User: The target is a DUF4377 domain-containing protein: MPRHLPALAILSTLAAAPAFAAPNLSGTEWRLVSPQAERAPTIRFDDGRASGFSGCNRFVWTHQDGKSQVAGTRMMCAPAAMRTEQAFLALLEAGPRVETDDRATTLSLVAGDTRYTFARVGAPSSAVPVAEHSEYLTVAPFTRPCSAGAGKMDCLQVKGADGAWQHFYGGIEGFTPEPGVGYTLKVRVIPVANPPADAPNRRVVLERVVMTEKAERLD

The starting minibinder is: NIPELIELSGAENPIYRVFPGKGQILLMIRILGDDFYYVWDPEEGKWVDISAKEFFERLEEIQQ

Predicted structure:
């Protein structure tokens, strides 16, 4: 008597992978498109964590001791926004499966029958900026080793409007940081047309220091 | 001078800074190394989430 094997039923138990297991997501930001929400949640990935807007509050999503954890603000919003937040944070705490590609052009988070689908915000561009403009940069109170061709150098750590920390090669013109001091700067960004190879496509020039912050202890 | 401003529930060990001036009250909260930005809405009696760009533009206004 031939026995009918239930094909693939066990495969429906695919374990949810934490978003932090997808290193191609680091440095990317996403806005929820499905399900729809009046104030759409956003999520930005960094190495080992994510942060963003839940529909009502701001959140940080981490993975610690094999467990998804979410922290954030707990302000009151309209009932619909609070329902959006509750559902979104519950998805994150469930440790959803990540569906993306190696170029981070698509993102879905999946837990059980629930699928949240996102659109990428501010996709990276290699193009030279069209126009000179001002923006804010946050500068960490420390530098980190970074690669400069075949060698190493110490890079400033900066964070722009996207909220992602990045190495900043070279310097910010007119700015001399003190060790152990964090800054928020207003800078002028000036495009450089046809930069030489290995040269940046823009100059970043200090306009003013907007905020400073001393690190607690350095010794 | 700051304790009578908003206290956040659910945020463990937050660091916050308040910037009053020019008829505005700004709030920055740091949670696990990420910064969050707010402005006080006196008509609604609550904090309104704003972008980093808007926050620092307003902070510059206070500093004038």
């Amino acid at each position: 008597m031939p026995r009918h094997l239930p094909a693939l039923a066990i495969l429906s138990t695919l374990a949810a992978a934490p978003a932090f297991a997808a290193p191609n997501l680091s440095g990317t930001e996403w806005r929820l498109v499905s399900p729809q929400a009046e104030r759409a949640p956003t999520i930005r990935f960094d190495d080992g964590r994510a942060s963003g807007f839940s529909g009502c509050n701001r959140f940080v999503w981490t993975h610690q001791d094999g467990k998804s954890q979410v922290a954030g603000t707990r302000m009151m919003c309209a009932p619909a926004a609070m329902r959006t937040e509750q559902a979104f944070l519950a998805l994150l705490e469930a440790g959803p499966r990540v569906e993306t590609d190696d170029r981070a052009t698509t993102l879905s988070l999946v837990a059980g029958d629930t699928r949240y689908t996102f659109a990428r915000v501010g996709a990276p561009s290699s193009a030279v900026p069209v126009a000179e403009h001002s923006e804010y940069l946050t500068v960490a109170p420390f530098t980190r080793p970074c690669s400069a061709g075949a060698g190493k150098m110490d890079c400033l750590q900066v964070k722009g409007a996207d909220g992602a920390w990045q190495h900043f090669y070279g310097g910010i013109e007119g700015f001399t940081p003190e060790p152990g001091v964090g800054y928020t700067l207003k800078v002028r960004v000036i495009p450089v047309a046809n930069p030489p190879a290995d040269a940046p496509n823009r100059r970043v020039v200090l306009e003013r220091v907007v905020m400073t912050e001393k690190a607690e202890r350095l010794d | 001078n700051i304790p009578e401003l908003i206290e956040l529930s659910g945020a463990e060990n937050p660091i916050y800074r308040v910037f009053p001036g020019k008829g505005q009250i700004l709030l920055m909260i740091r949670i696990l190394g990420d910064d969050f930005y707010y402005v006080w809405d006196p008509e609604e009696g609550k904090w309104v989430d704003i972008s980093a760009k808007e926050f620092f533009e307003r902070l510059e206004e206070i500093q004038q």

Advisor: All structures and binding changes discussed here are computed predictions, not laboratory measurements.

User: Say what the binder mutation Glu60Gly does to the interaction with the target.

Advisor: It loosens the predicted interaction. From the binder's helix, Glu60 forms salt bridges with target Lys186 and Arg208, hydrogen-bonds to Tyr136 and rests against Val210. Glycine only grazes Arg208, and new contacts from binder residues 6 to 8 apparently cannot replace an acid at this basic patch.

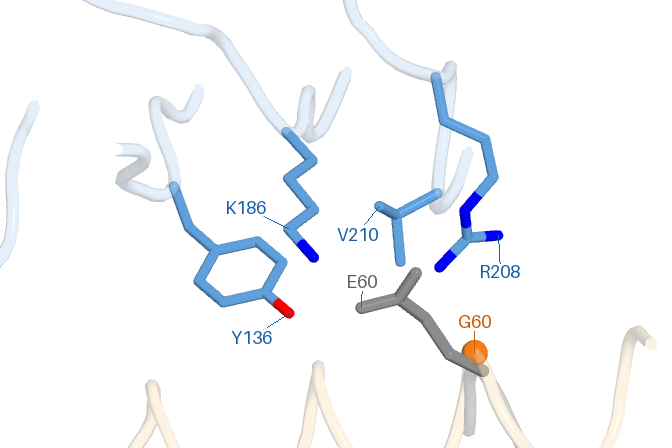
Glu60Gly, with the old residue gray, the new one orange, and target Tyr136, Lys186, Arg208 and Val210 blue. Each close-up shows one of several predicted models, with close polar atoms joined by dashes; the text follows the consensus of the predictions, so the two can differ.

User: How would Arg17Leu change the interaction?

Advisor: It would be expected to weaken it. Arg17, in the binder's first strand, lies against target Met211 and hydrogen-bonds to the Thr212 backbone. Leucine's side chain cannot make that bond and finds no lasting contact. The binder shifts, and its Met28 also leaves target Met211.

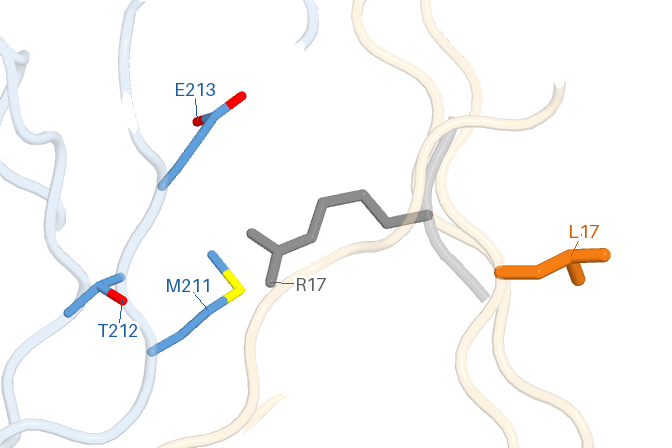
Arg17Leu beside target Met211, Thr212 and Glu213.

User: Describe the change in predicted affinity resulting from Arg17Glu.

Advisor: Predicted affinity falls sharply. The same arginine contacts disappear and the binder moves again. Repulsion from nearby target Glu213 may explain why an acid does worse than leucine.

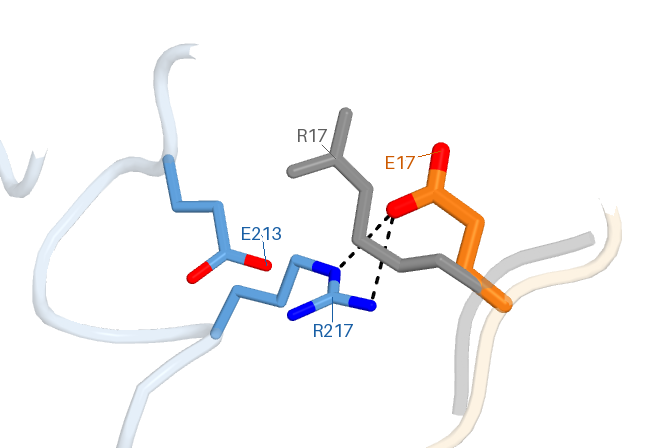
Arg17Glu near target Glu213 and Arg217, with the old binder laid onto the new pose.

User: Hypothetically, would Leu8Ser make binding worse or better?

Advisor: Neither, by prediction, so the working design keeps Leu8. This loop residue has no consistent partner, whereas serine meets target Gln69 and Val70 and hydrogen-bonds to the latter's backbone. The added contacts bring no evident benefit.

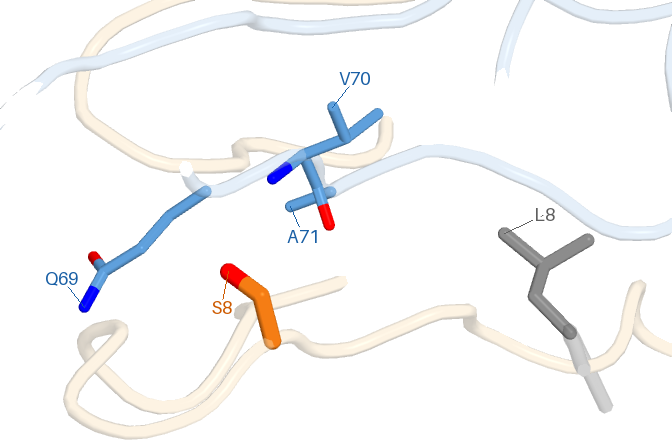
Leu8Ser with target Gln69, Val70 and Ala71, the old binder superimposed on the new pose.

User: Can you tell me whether Leu59Trp improves or worsens binding?

Advisor: It looks neutral in the prediction and is not kept. The larger helix side chain reaches target Met211 as well as Val210, and binder residues 6 to 8 gain contacts. However, binder Arg17 lets go of target Met211 and Thr212, so gains and losses may cancel.

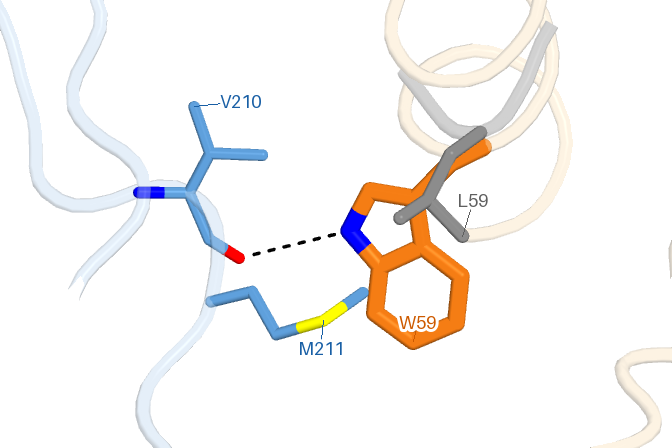
Leu59Trp beside target Val210 and Met211.

User: How does the Tyr38Phe candidate stack up against the working design?

Advisor: It is ahead on predicted binding and becomes the working design. Tyr38, in the binder's third strand, hydrogen-bonds to target Thr73 and sits against Thr73 and Met75. Phenylalanine, lacking the hydroxyl, only brushes Thr73, and binder Trp47 parts from target Met75. These losses do not explain the gain.

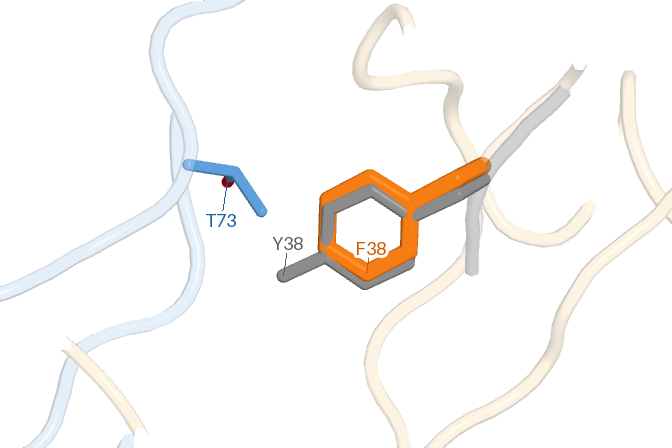
Tyr38Phe beside target Thr73, with the old binder overlaid on the new pose.

User: Say what Arg30Met does to the interaction.

Advisor: It greatly loosens the modelled interaction. Arg30, in the binder's second strand, forms a salt bridge with target Glu213. Uncharged methionine hardly reaches that residue, and the likely cost is losing the bridge with nothing gained elsewhere.

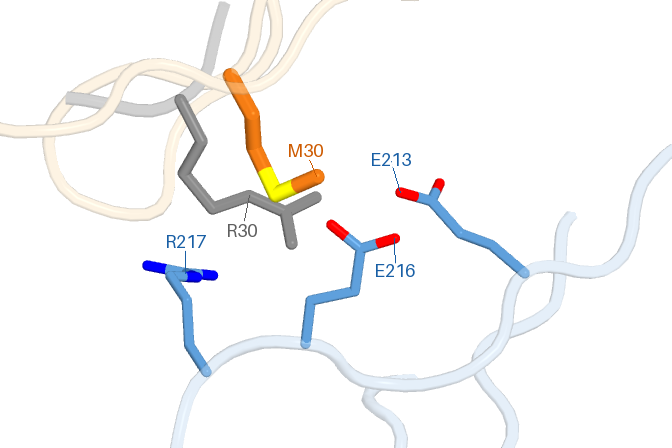
Arg30Met near target Glu213, Glu216 and Arg217.

User: How would Phe56Met change the interaction?

Advisor: It is predicted to weaken it considerably. On the binder's helix, Phe56 nestles among target Tyr136, Thr184, Val210 and Met211. Methionine retains only the first two, and binder Glu57 loses its backbone hydrogen bond to target Tyr136. In this design, the broad ring seems to cover the largely nonpolar patch better.

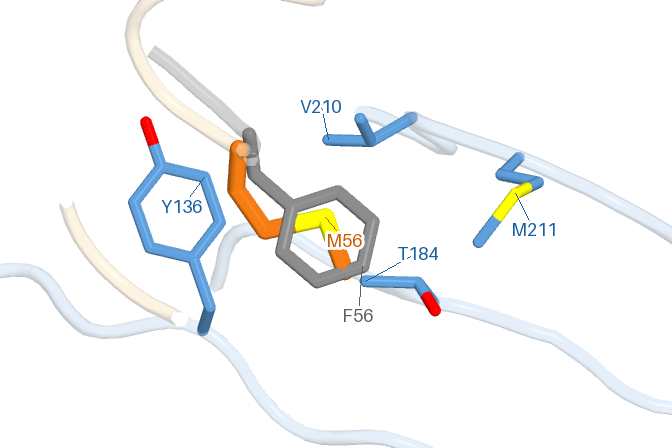
Phe56Met among target Tyr136, Thr184, Val210 and Met211.

User: Describe the change in predicted affinity from Lys53Glu.

Advisor: Predicted affinity holds steady, and the binder keeps Lys53. Glutamate settles against target Tyr136, which lysine only skims, but the sign of the charge seems to matter little at this helix position.

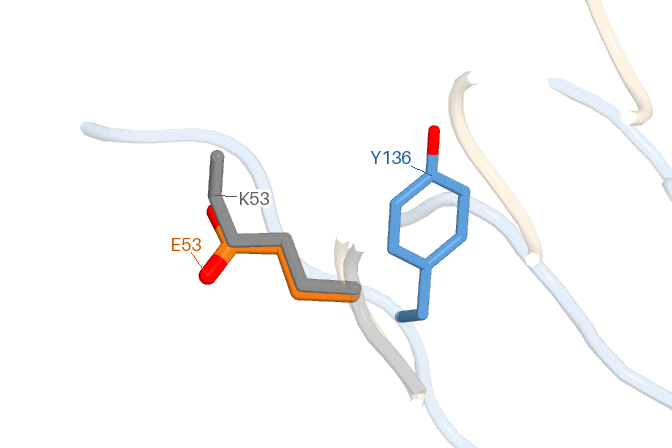
Lys53Glu beside target Tyr136.

User: Would Phe38Gln make this binder worse or better?

Advisor: Much worse, by prediction. Both side chains make only glancing contact with target Thr73, but with glutamine the binder repositions, and its Arg17 and Glu57 lose their hydrogen bonds to target Thr212 and Tyr136, respectively. The aromatic ring may help hold the binder in a shape that fits.

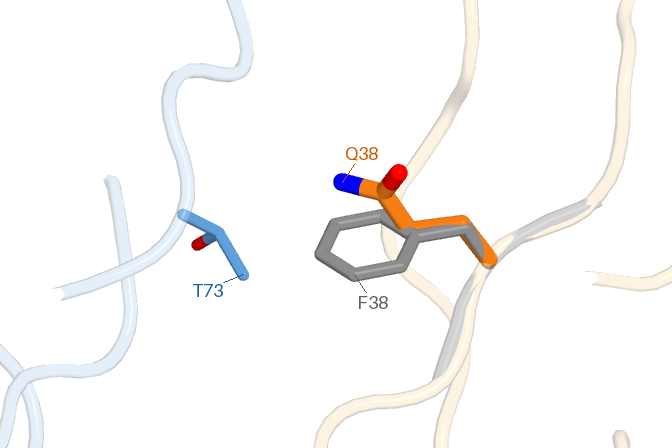
Phe38Gln near target Thr73, with the old binder laid onto the new pose.

User: Can you tell me whether Asn1Thr improves or worsens binding?

Advisor: It worsens predicted binding. The binder's first residue lightly touches target Gly72 and Thr73 as asparagine, and Gly72 and Arg74 as threonine. Such faint contacts offer no clear explanation.

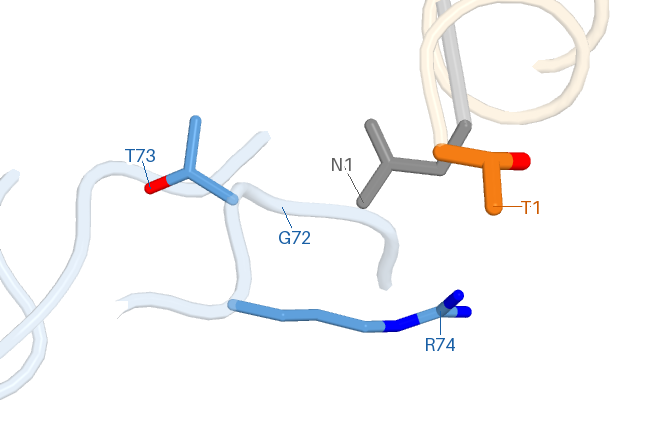
Asn1Thr near target Gly72, Thr73 and Arg74.

User: How does the Arg30His candidate compare with the working design?

Advisor: It is roughly level in predicted binding and is not adopted. Histidine gives up the salt bridge to target Glu213 and just grazes Leu218. Meanwhile, binder Leu32, Gly33 and Asp34 pick up contacts with target Ser51, Trp165 and Lys159, respectively, perhaps providing the compensation that methionine lacks.

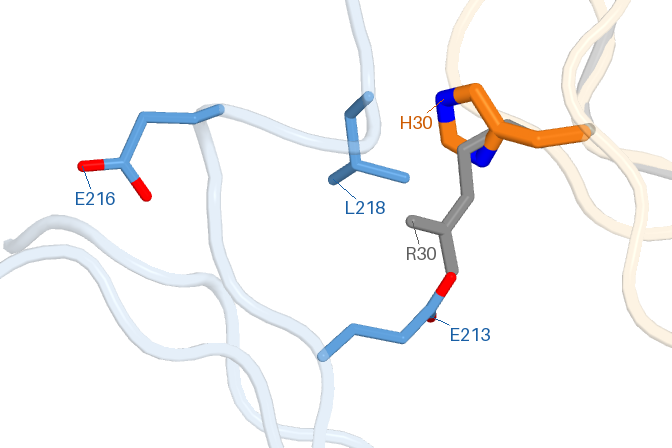
Arg30His near target Glu213, Glu216 and Leu218.

User: Say what Asp34Val does to the interaction.

Advisor: It tightens the predicted interaction and joins the working design. Asp34, in the binder's third strand, hydrogen-bonds to target Ser51 and pairs with Arg58. Valine trades those bonds for close contact with target Ser51 and Val60, while binder Asp35 loses its salt bridge to target Lys159. A compact, nonpolar, strand-favoring residue plausibly suits this surface better than a charge that is costly to bury.

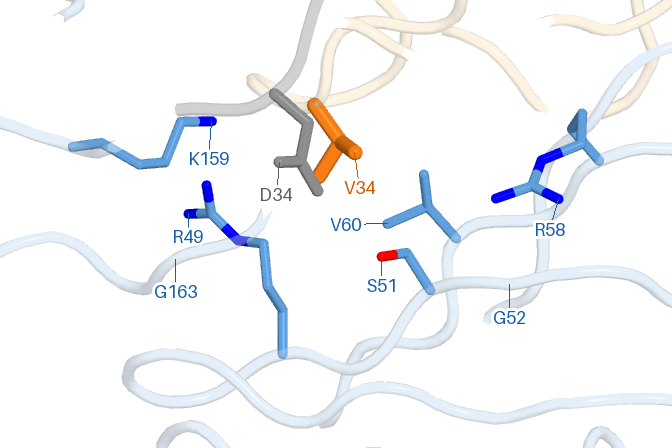
Asp34Val with target residues including Arg49, Ser51, Arg58 and Val60.

User: How would Ile31Tyr change the interaction?

Advisor: It would weaken it, according to the prediction. Ile31, in the binder's second strand, fits against target Val60, Ala71 and Gly72. Tyrosine keeps only Ala71, suggesting that its long ring suits this spot less well than a compact, branched side chain.

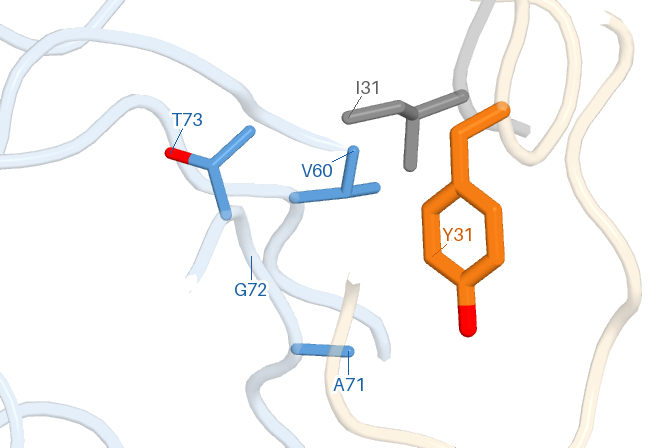
Ile31Tyr beside target Val60, Ala71, Gly72 and Thr73.

User: Describe the change in predicted affinity from Arg17Ser.

Advisor: Predicted affinity is about unchanged, so the binder retains Arg17. Serine loses the contacts with target Met211 and Thr212 and scarcely reaches Arg217, but binder Ile15 now leans on that target residue, possibly compensating. Arginine therefore seems dispensable in this working design, which differs from the one used for leucine and glutamate.

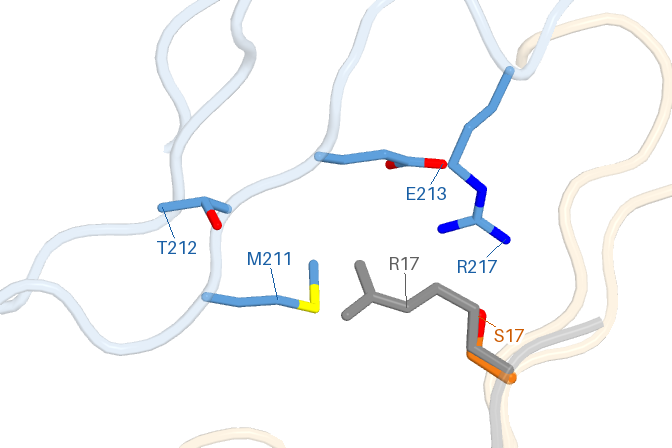
Arg17Ser near target Met211, Thr212, Glu213 and Arg217.

User: Hypothetically, would Phe56Met make the current working design worse or better?

Advisor: Neither, by prediction, and the binder keeps Phe56. Methionine again holds target Tyr136 and Thr184 while losing Met211, as does binder Met28. Only Asp34Val separates this candidate from the earlier Phe56Met one. Here the ring has no contact with target Val210 to lose, which may partly explain the difference.

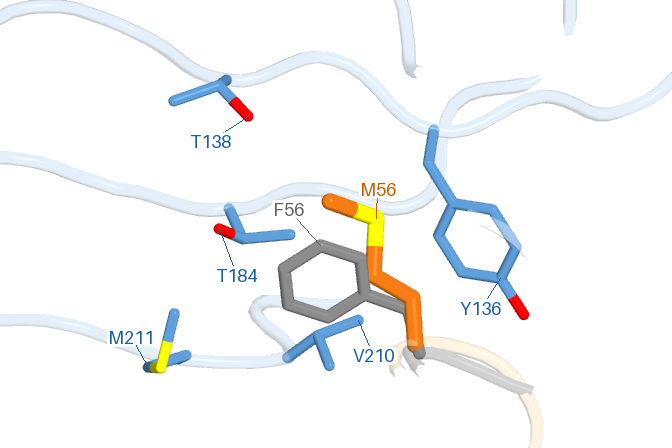
Phe56Met with target Tyr136, Thr138, Thr184, Val210 and Met211.

User: Can you tell me whether Leu8Val improves or worsens binding?

Advisor: It improves predicted binding and is carried forward. In the working design, the binder's Leu8 rests on target Thr73, while the smaller valine only skims Gly72 and Thr73. It may let the surrounding loop settle closer, though its own contacts do not account for the gain.

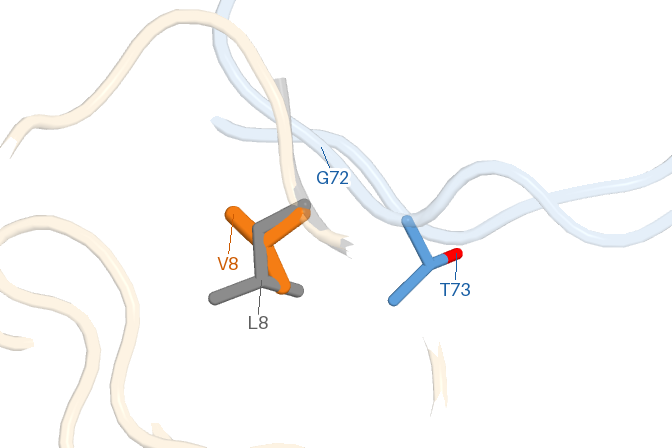
Leu8Val beside target Gly72 and Thr73.

User: Which candidate is best overall?

Advisor: Leu8Val/Asp34Val/Tyr38Phe, which is predicted to bind far better than the starting design, with a confidently modelled interface.

Its sequence is: NIPELIEVSGAENPIYRVFPGKGQILLMIRILGVDFYFVWDPEEGKWVDISAKEFFERLEEIQQ

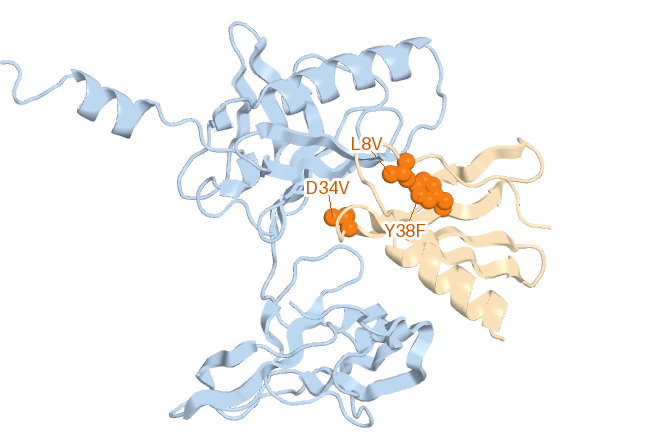
The whole final complex, with the target pale blue, the binder pale orange and the Leu8Val/Asp34Val/Tyr38Phe side chains as orange spheres.

User: What does this target want from a binder?

Advisor: The predictions favor an acid at binder position 60, facing target Lys186 and Arg208. Nearby, binder Phe56 and Leu59 cover the patch around target Tyr136, Val210 and Met211. Phenylalanine is the safer choice at 56, since methionine is tolerated in one setting and very costly in another.

Around target Val60, they favor branched nonpolar side chains, as in binder Ile31 and Val34. Binder position 38, which meets target Met75 in the final complex, does best with phenylalanine. Valine is preferred at binder position 8, where the neighboring Glu7 and Ser9 make backbone hydrogen bonds with target Arg74 and Gly72.

Binder arginines at 17 and 30 suit the target stretch from Met211 to Glu213, although serine at 17 or histidine at 30 can hold level when other contacts appear. The predictions argue most strongly against glutamate at binder position 17, methionine at 30 and glutamine at 38, and also against threonine at 1, leucine at 17, tyrosine at 31 and glycine at 60.